The target is a DinB-like domain-containing protein from Deinococcus.

Target sequence: MTLKNELALSRPAALTPEIAMGLGMLQMARERTLRTVESLLPGSLDVLVNGHTIGSLLYHIALVELDWLYVEVKQEELPDWCTSLFPIEHRNSDDNLSQVLGDPLSKHLERLSRVRQELLQTYQNMTADDFAKPRSLSHYDVTPEWVLFHLLHHESLHFGQIQTLIRVAGLRDAEFRYLMS

Starting minibinder sequence: GIFGRSPEERVKRRAEAMAALPPDFELFALAFVDRVVDLVENNDDLSEEDREDLLNRMNEVLEKYDVI

Backbone model:
Amino acid sequence: MTLKNELALSRPAALTPEIAMGLGMLQMARERTLRTVESLLPGSLDVLVNGHTIGSLLYHIALVELDWLYVEVKQEELPDWCTSLFPIEHRNSDDNLSQVLGDPLSKHLERLSRVRQELLQTYQNMTADDFAKPRSLSHYDVTPEWVLFHLLHHESLHFGQIQTLIRVAGLRDAEFRYLMS
Amino acid sequence: GIFGRSPEERVKRRAEAMAALPPDFELFALAFVDRVVDLVENNDDLSEEDREDLLNRMNEVLEKYDVI
Repeated sequence: MTLKNELALSRPAALTPEIAMGLGMLQMARERTLRTVESLLPGSLDVLVNGHTIGSLLYHIALVELDWLYVEVKQEELPDWCTSLFPIEHRNSDDNLSQVLGDPLSKHLERLSRVRQELLQTYQNMTADDFAKPRSLSHYDVTPEWVLFHLLHHESLHFGQIQTLIRVAGLRDAEFRYLMS
Repeated sequence: GIFGRSPEERVKRRAEAMAALPPDFELFALAFVDRVVDLVENNDDLSEEDREDLLNRMNEVLEKYDVI
């Protein structure tokens, strides 16, 4: 037992240390997102603030991870299970993020987890050479390593956006429960 | 489909966005979103109009980034 907090990265298993580190960074960012949304008052996911809802942003985070994984990294068609999890098109006719309303938190967690399961299975078995090997696309080359960095940054930016929505709409219990739990 | 646009169209759109964005746009986006969060959480002097303006500017930055 320790009397001192440890600031350390928890790493998923992977064949190479740099991949495990990258996956651990994604895991830490995801844990932060989940901790934040699990603490919200009932009904918070569907509150519209400045054209966005928290639920729609969670859907978007899952879709962007899915997109980069399949188009850039795997270069494969989307599997059939995606259709039932993602019934709403990513963007509307105005090219804005589609609103995703009425889903419980558990459904959003299912989307995030299912996509992450595929990402983990893909990355955990890569060699270091594979991780750094560019994938060729019509307009650019990109490495699986760069994709992990991009996905980390993408979720972290939307986490900041979610924080501002929570504050603006008063979606959190006024007590400091999250600090003591 | 799930994404509307084809995979090739999405890749082309990303390439065009990356070419159009200034160098270090990613670092700018991080710093800007962090500043908006700080202002919204810690500045009780903001009017409703100013708060909405900050959210609009944040959305503009994120929309440019999300093409990538």

Every structure and binding effect described here is a computer prediction, not a measurement.

Problem: The starting design is the first parent. Its Phe3 rests against the target's Leu63, Leu66, Asp67, Leu78 and His90, while its Arg14 forms salt bridges with target Asp67 and Glu72. What follows from mutating phenylalanine 3 to histidine and arginine 14 to valine?

Solution: Predicted binding is much weaker, and the binder cannot be placed reliably. Losing either the hydrophobic ring or the positive charge could be responsible.

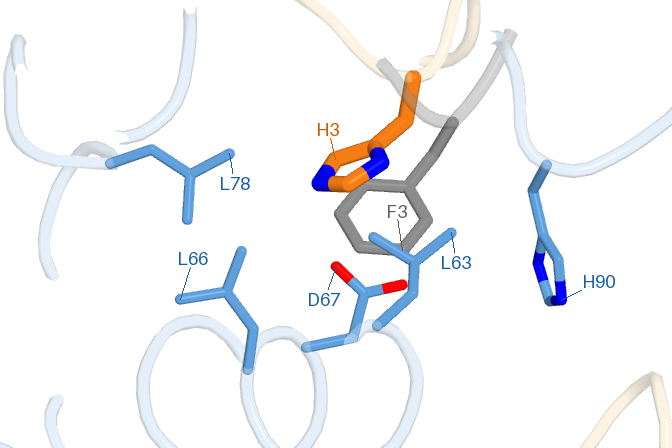
Phenylalanine 3 to histidine, with the old side chain gray, the new one orange and target Leu63, Leu66, Asp67, Leu78 and His90 blue. Each close-up shows one of several predicted models, with close polar atoms joined by dashes; the text follows the consensus of the predictions, so the two can differ.

Problem: Binder Tyr65, in helix 3, hydrogen-bonds to target His150 and touches His154 and Leu157. How does tyrosine 65 to aspartate fare alongside phenylalanine 3 to tryptophan?

Solution: The pair is predicted to be harmless, and the parent stays. Trp3 keeps the old ring's contacts, and Asp65 hydrogen-bonds to target His153, perhaps offsetting lost packing.

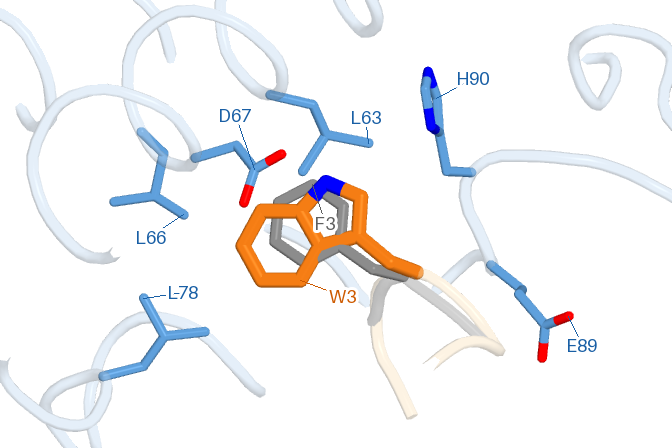
Phenylalanine 3 to tryptophan, with target Leu63, Leu66, Asp67, Leu78 and His90.

Problem: In helix 1, binder Arg13 pairs with target Asp95 but lies near the similarly charged Arg91. What does arginine 13 to glutamate do?

Solution: Predicted binding hardly changes, so the parent stands. Glu13 finds no lasting partner; losing an attraction and a repulsion together may even out.

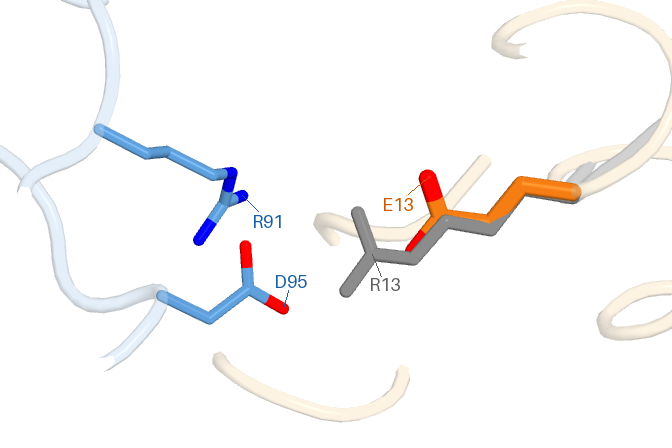
Arginine 13 to glutamate, with target Arg91 and Asp95.

Problem: Besides its salt bridges, binder Arg14 touches target Trp68 and Tyr140; binder Arg51 touches Val168. What about arginine 14 to histidine with arginine 51 to lysine?

Solution: This variant is a far poorer predicted binder, with no dependable placement. Both variants lacking Arg14 behave this way, suggesting that its charge and reach matter, though neither isolates it.

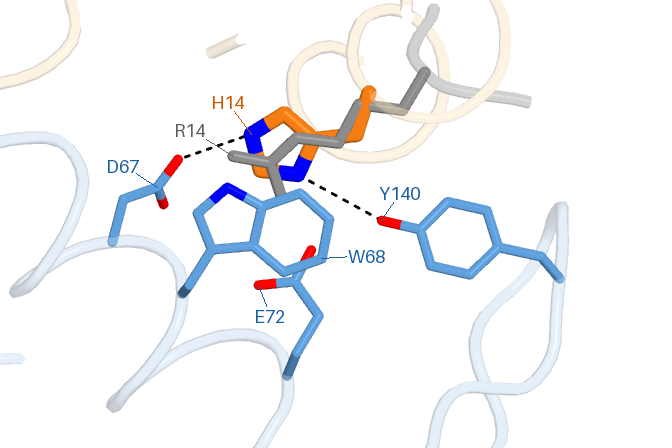
Arginine 14 to histidine, with target Asp67, Trp68, Glu72 and Tyr140.

Problem: In the binder's opening loop, Phe3 sits among target leucines and Arg5 pairs with target Asp95. What happens with phenylalanine 3 to tryptophan plus arginine 5 to lysine?

Solution: Predicted binding is about the same, and neither mutation is kept. Trp3 again preserves the packing. Lys5 makes no steady contact, so that salt bridge seems dispensable here.

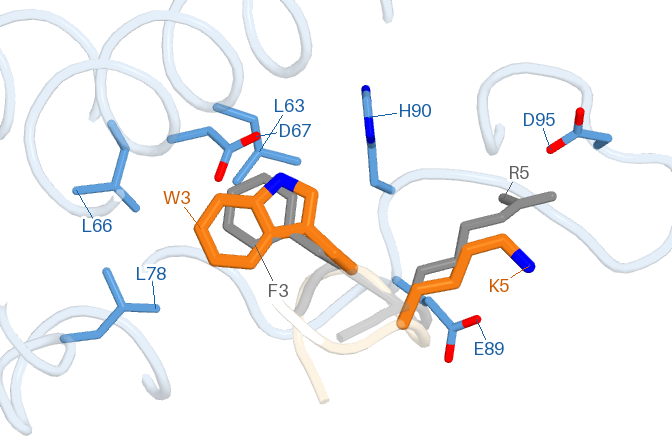
Phenylalanine 3 to tryptophan and arginine 5 to lysine, with target Leu63, Leu66, Leu78, His90 and Asp95.

Problem: Binder Lys12 touches target His139, and binder Asp66 hydrogen-bonds to target His60, His154 and His158. What is the effect of lysine 12 to arginine with aspartate 66 to isoleucine?

Solution: Together they are predicted to weaken binding. Arg12 still touches His139. Ile66 meets target Leu97 and His158, but its side chain cannot hydrogen-bond to the histidines, the likelier cause.

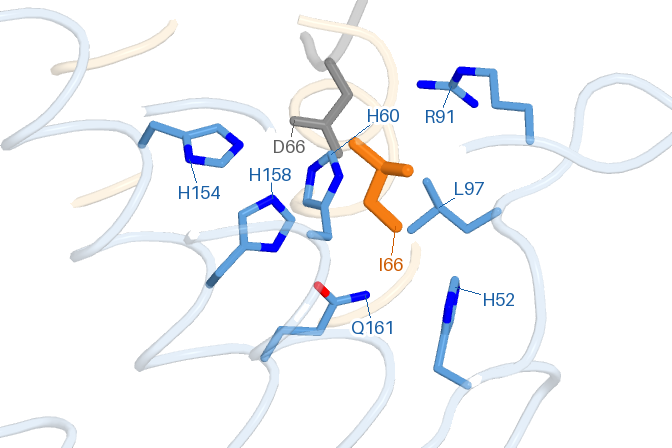
Aspartate 66 to isoleucine, with target His60, Leu97, His154 and His158.

Problem: The hydroxyl of binder Tyr65 bonds to target His150. What does tyrosine 65 to phenylalanine do alone?

Solution: Predicted binding is stronger, and this variant becomes the parent. Phe65 lies against target His150, His153, His154 and Leu157. The hydroxyl is apparently unnecessary, and the ring may settle better without it.

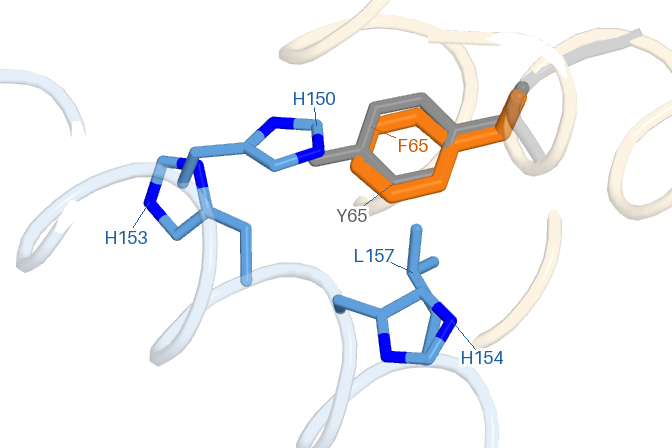
Tyrosine 65 to phenylalanine, with target His150, His153, His154 and Leu157.

Problem: In helix 3, binder Leu55 touches target Asn50 and Thr164, and binder Met58 touches Gln161 and Thr164. How do leucine 55 to phenylalanine and methionine 58 to glutamine fare?

Solution: The variant is a better predicted binder, and both mutations are carried forward. Phe55 additionally reaches target Val49 and Leu165, while Gln58 hydrogen-bonds to Thr164. Either the broader hydrophobic contact or the new bond could explain the gain.

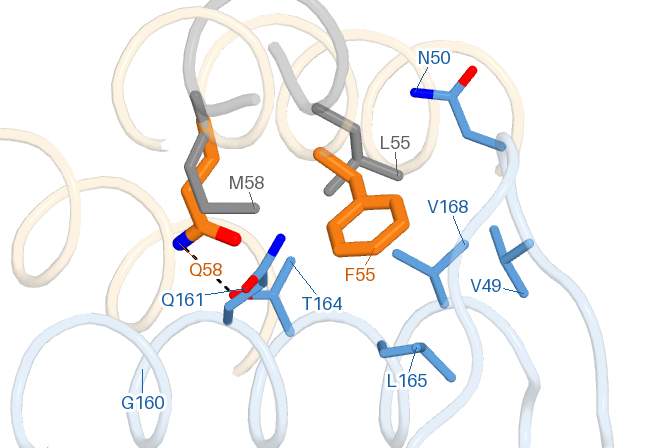
Leucine 55 to phenylalanine and methionine 58 to glutamine, with target Val49, Asn50, Thr164 and Leu165.

Problem: Binder Val37, in helix 2, lies against target Gly160 and Gln163. What comes of valine 37 to leucine?

Solution: The mutation is predicted to be harmful. Leu37 leaves Gly160 and touches target Gln163 and Arg167. The longer side chain probably fits less well where a glycine lets the helices approach closely.

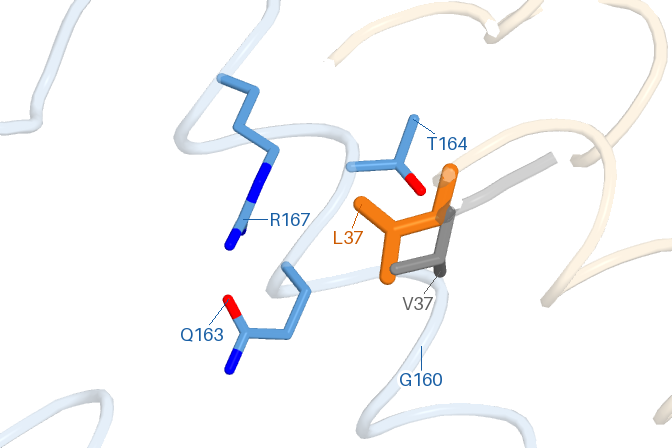
Valine 37 to leucine, with target Gly160, Gln163 and Arg167.

Problem: Binder Phe3 contacts three target leucines, and binder Ala15 touches target His139 and Tyr140. What about phenylalanine 3 to methionine with alanine 15 to glutamate?

Solution: Predicted binding is weaker. Glu15 keeps both neighbours, but Met3 loses target Leu66 and Leu78. A flexible chain may fill this site less well than a ring, although the added charge could also contribute.

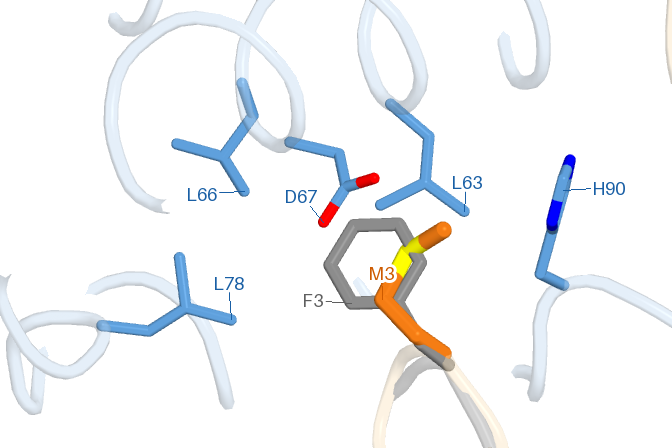
Phenylalanine 3 to methionine, with target Leu63, Leu66, Asp67, Leu78 and His90.

Problem: With binder Phe3 among the target's leucines and binder Asp66 bonded to three target histidines, what do phenylalanine 3 to histidine and aspartate 66 to serine do?

Solution: The result is a poorer predicted binder. His3 hydrogen-bonds to target Asp67 but leaves the leucines, and Ser66 bonds to Arg91 without holding the histidines. Both losses plausibly count.

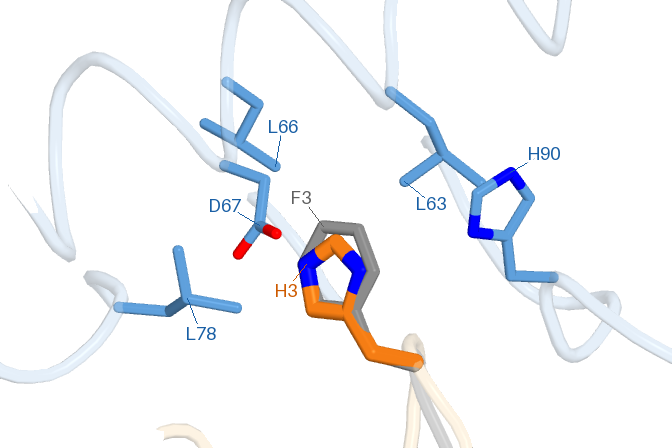
Phenylalanine 3 to histidine, with target Leu63, Leu66, Asp67, Leu78 and His90.

Problem: Binder Ala15 faces target His139 and Tyr140. How does alanine 15 to serine compare?

Solution: It is predicted to be harmless, and the parent stays. Ser15 keeps both contacts, presumably because it is nearly as small.

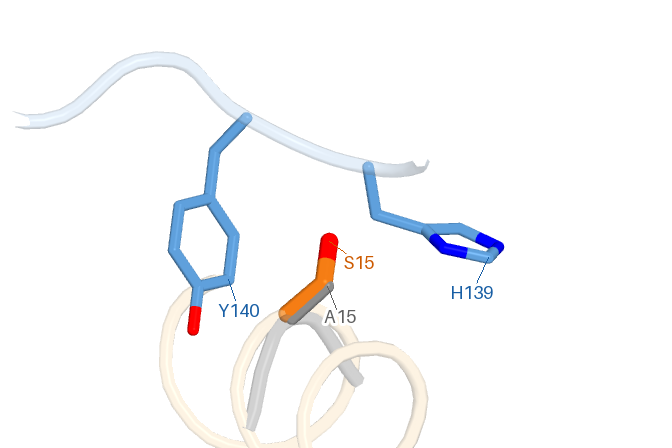
Alanine 15 to serine, with target His139 and Tyr140.

Problem: Binder Gln58 hydrogen-bonds to target Thr164. What happens with glutamine 58 to arginine?

Solution: Predicted binding is far weaker. Arg58 bonds to the backbone of target Gly160 instead, while binder Val33 and Val37 lose contacts with the same target helix. The long, charged side chain may disturb the close fit there.

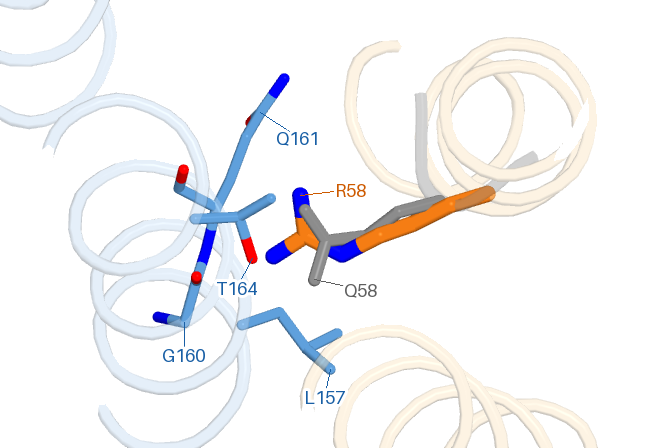
Glutamine 58 to arginine, with target Leu157, Gly160, Gln161 and Thr164.

Problem: Next to Phe3 and its leucine contacts, binder Gly4 only grazes target Glu89. What is the effect of phenylalanine 3 to isoleucine with glycine 4 to proline?

Solution: The pair is predicted to weaken binding. Pro4 rests on Glu89, but Ile3 retains only target Leu63 and Asp67. Reduced packing is a likely cause, and proline may also constrain the loop.

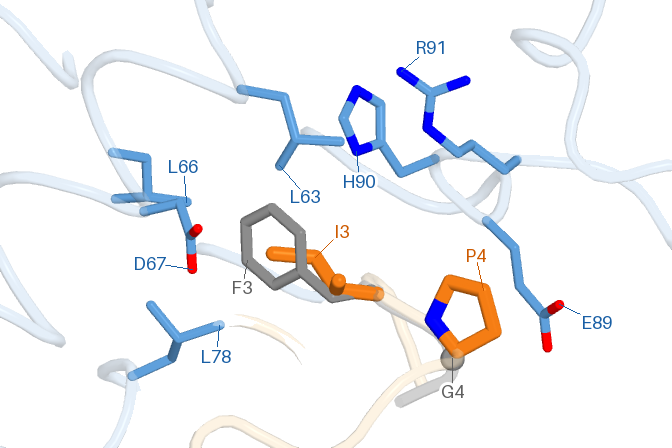
Phenylalanine 3 to isoleucine and glycine 4 to proline, with target Leu63, Leu66, Asp67, Leu78 and Glu89.

Problem: Binder Glu41 touches target Arg167 and forms a salt bridge with Arg172. What does glutamate 41 to glutamine do?

Solution: Predicted binding is essentially unchanged, and the parent remains. Gln41 merely brushes target Gln163 and Arg167, so the salt bridge seems to contribute little.

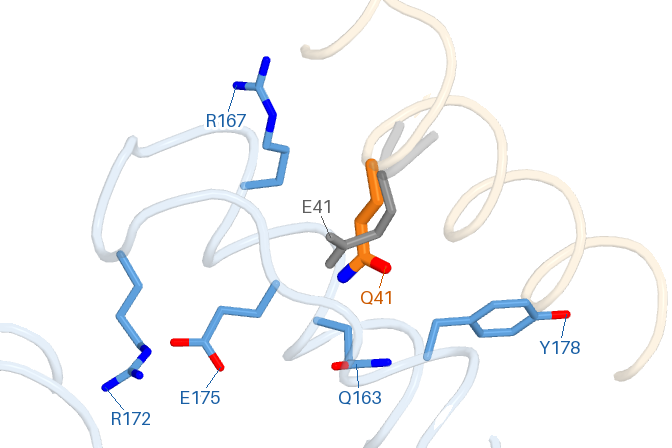
Glutamate 41 to glutamine, with target Gln163, Arg167 and Arg172.

Problem: Binder Arg51 lies against target Arg167 despite their like charges, and binder Gln58 bonds to Thr164. How does arginine 51 to glutamine fare with glutamine 58 to histidine?

Solution: This is a much poorer predicted binder. Gln51 scarcely reaches the target, while His58 keeps the Thr164 bond and touches Gly160 and Gln161. The contacts do not readily explain so large a drop.

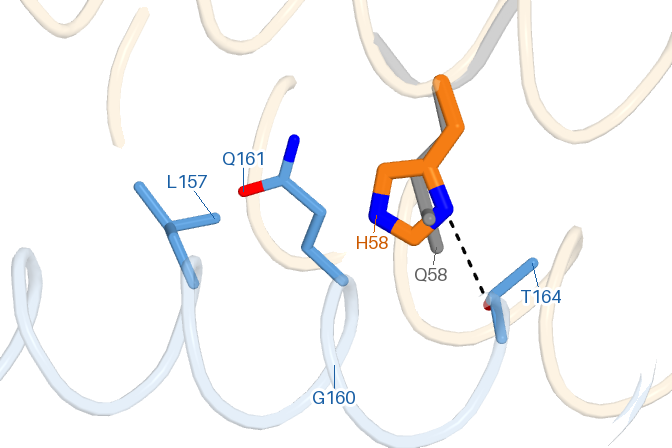
Glutamine 58 to histidine, with target Gly160, Gln161 and Thr164.

Problem: Binder Met18 touches target Tyr140, and binder Glu52 touches target Val168. What follows from methionine 18 to arginine with glutamate 52 to leucine?

Solution: The pair is predicted to be helpful and is kept. Arg18 lies against target Trp146, and Leu52 against Val168. Arginine can interact favorably with an aromatic ring, and leucine suits a hydrophobic neighbour, so either could be responsible.

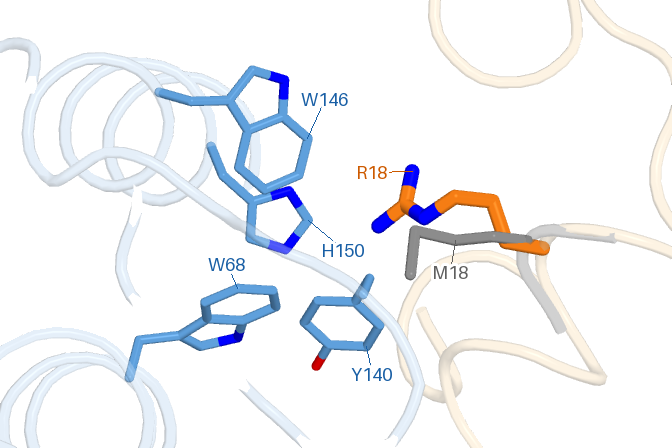
Methionine 18 to arginine, with target Tyr140 and Trp146.

That variant is the best overall, with much stronger predicted binding than the starting design. It carries Arg18, Leu52, Phe55, Gln58 and Phe65.

Final sequence: GIFGRSPEERVKRRAEARAALPPDFELFALAFVDRVVDLVENNDDLSEEDRLDLFNRQNEVLEKFDVI

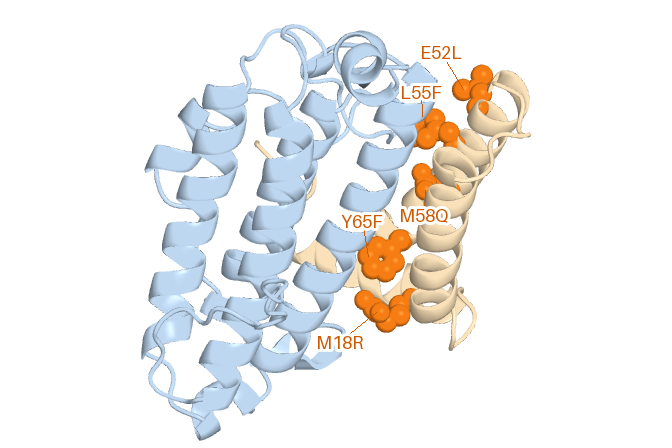
The final complex, with the target pale blue, the binder pale orange and side chains that differ from the start as orange spheres.

The predictions favor a binder that keeps a large, hydrophobic aromatic at position 3 for the target's Leu63, Leu66 and Leu78, arginine at 14 for Asp67 and Glu72, and aspartate at 66 for His60, His154 and His158. These preferences are inferred from paired mutations. Single mutations support phenylalanine at binder position 65, against target His150 and Leu157, and compact valine at 37, opposite Gly160. Phe55 with Gln58 is favored around target Thr164, as is Arg18 with Leu52, facing Trp146 and Val168 respectively.

The predictions argue against arginine at binder position 58, leucine at 37, and probably histidine or non-aromatic residues at 3. The salt bridges from binder positions 5, 13 and 41 appear individually dispensable.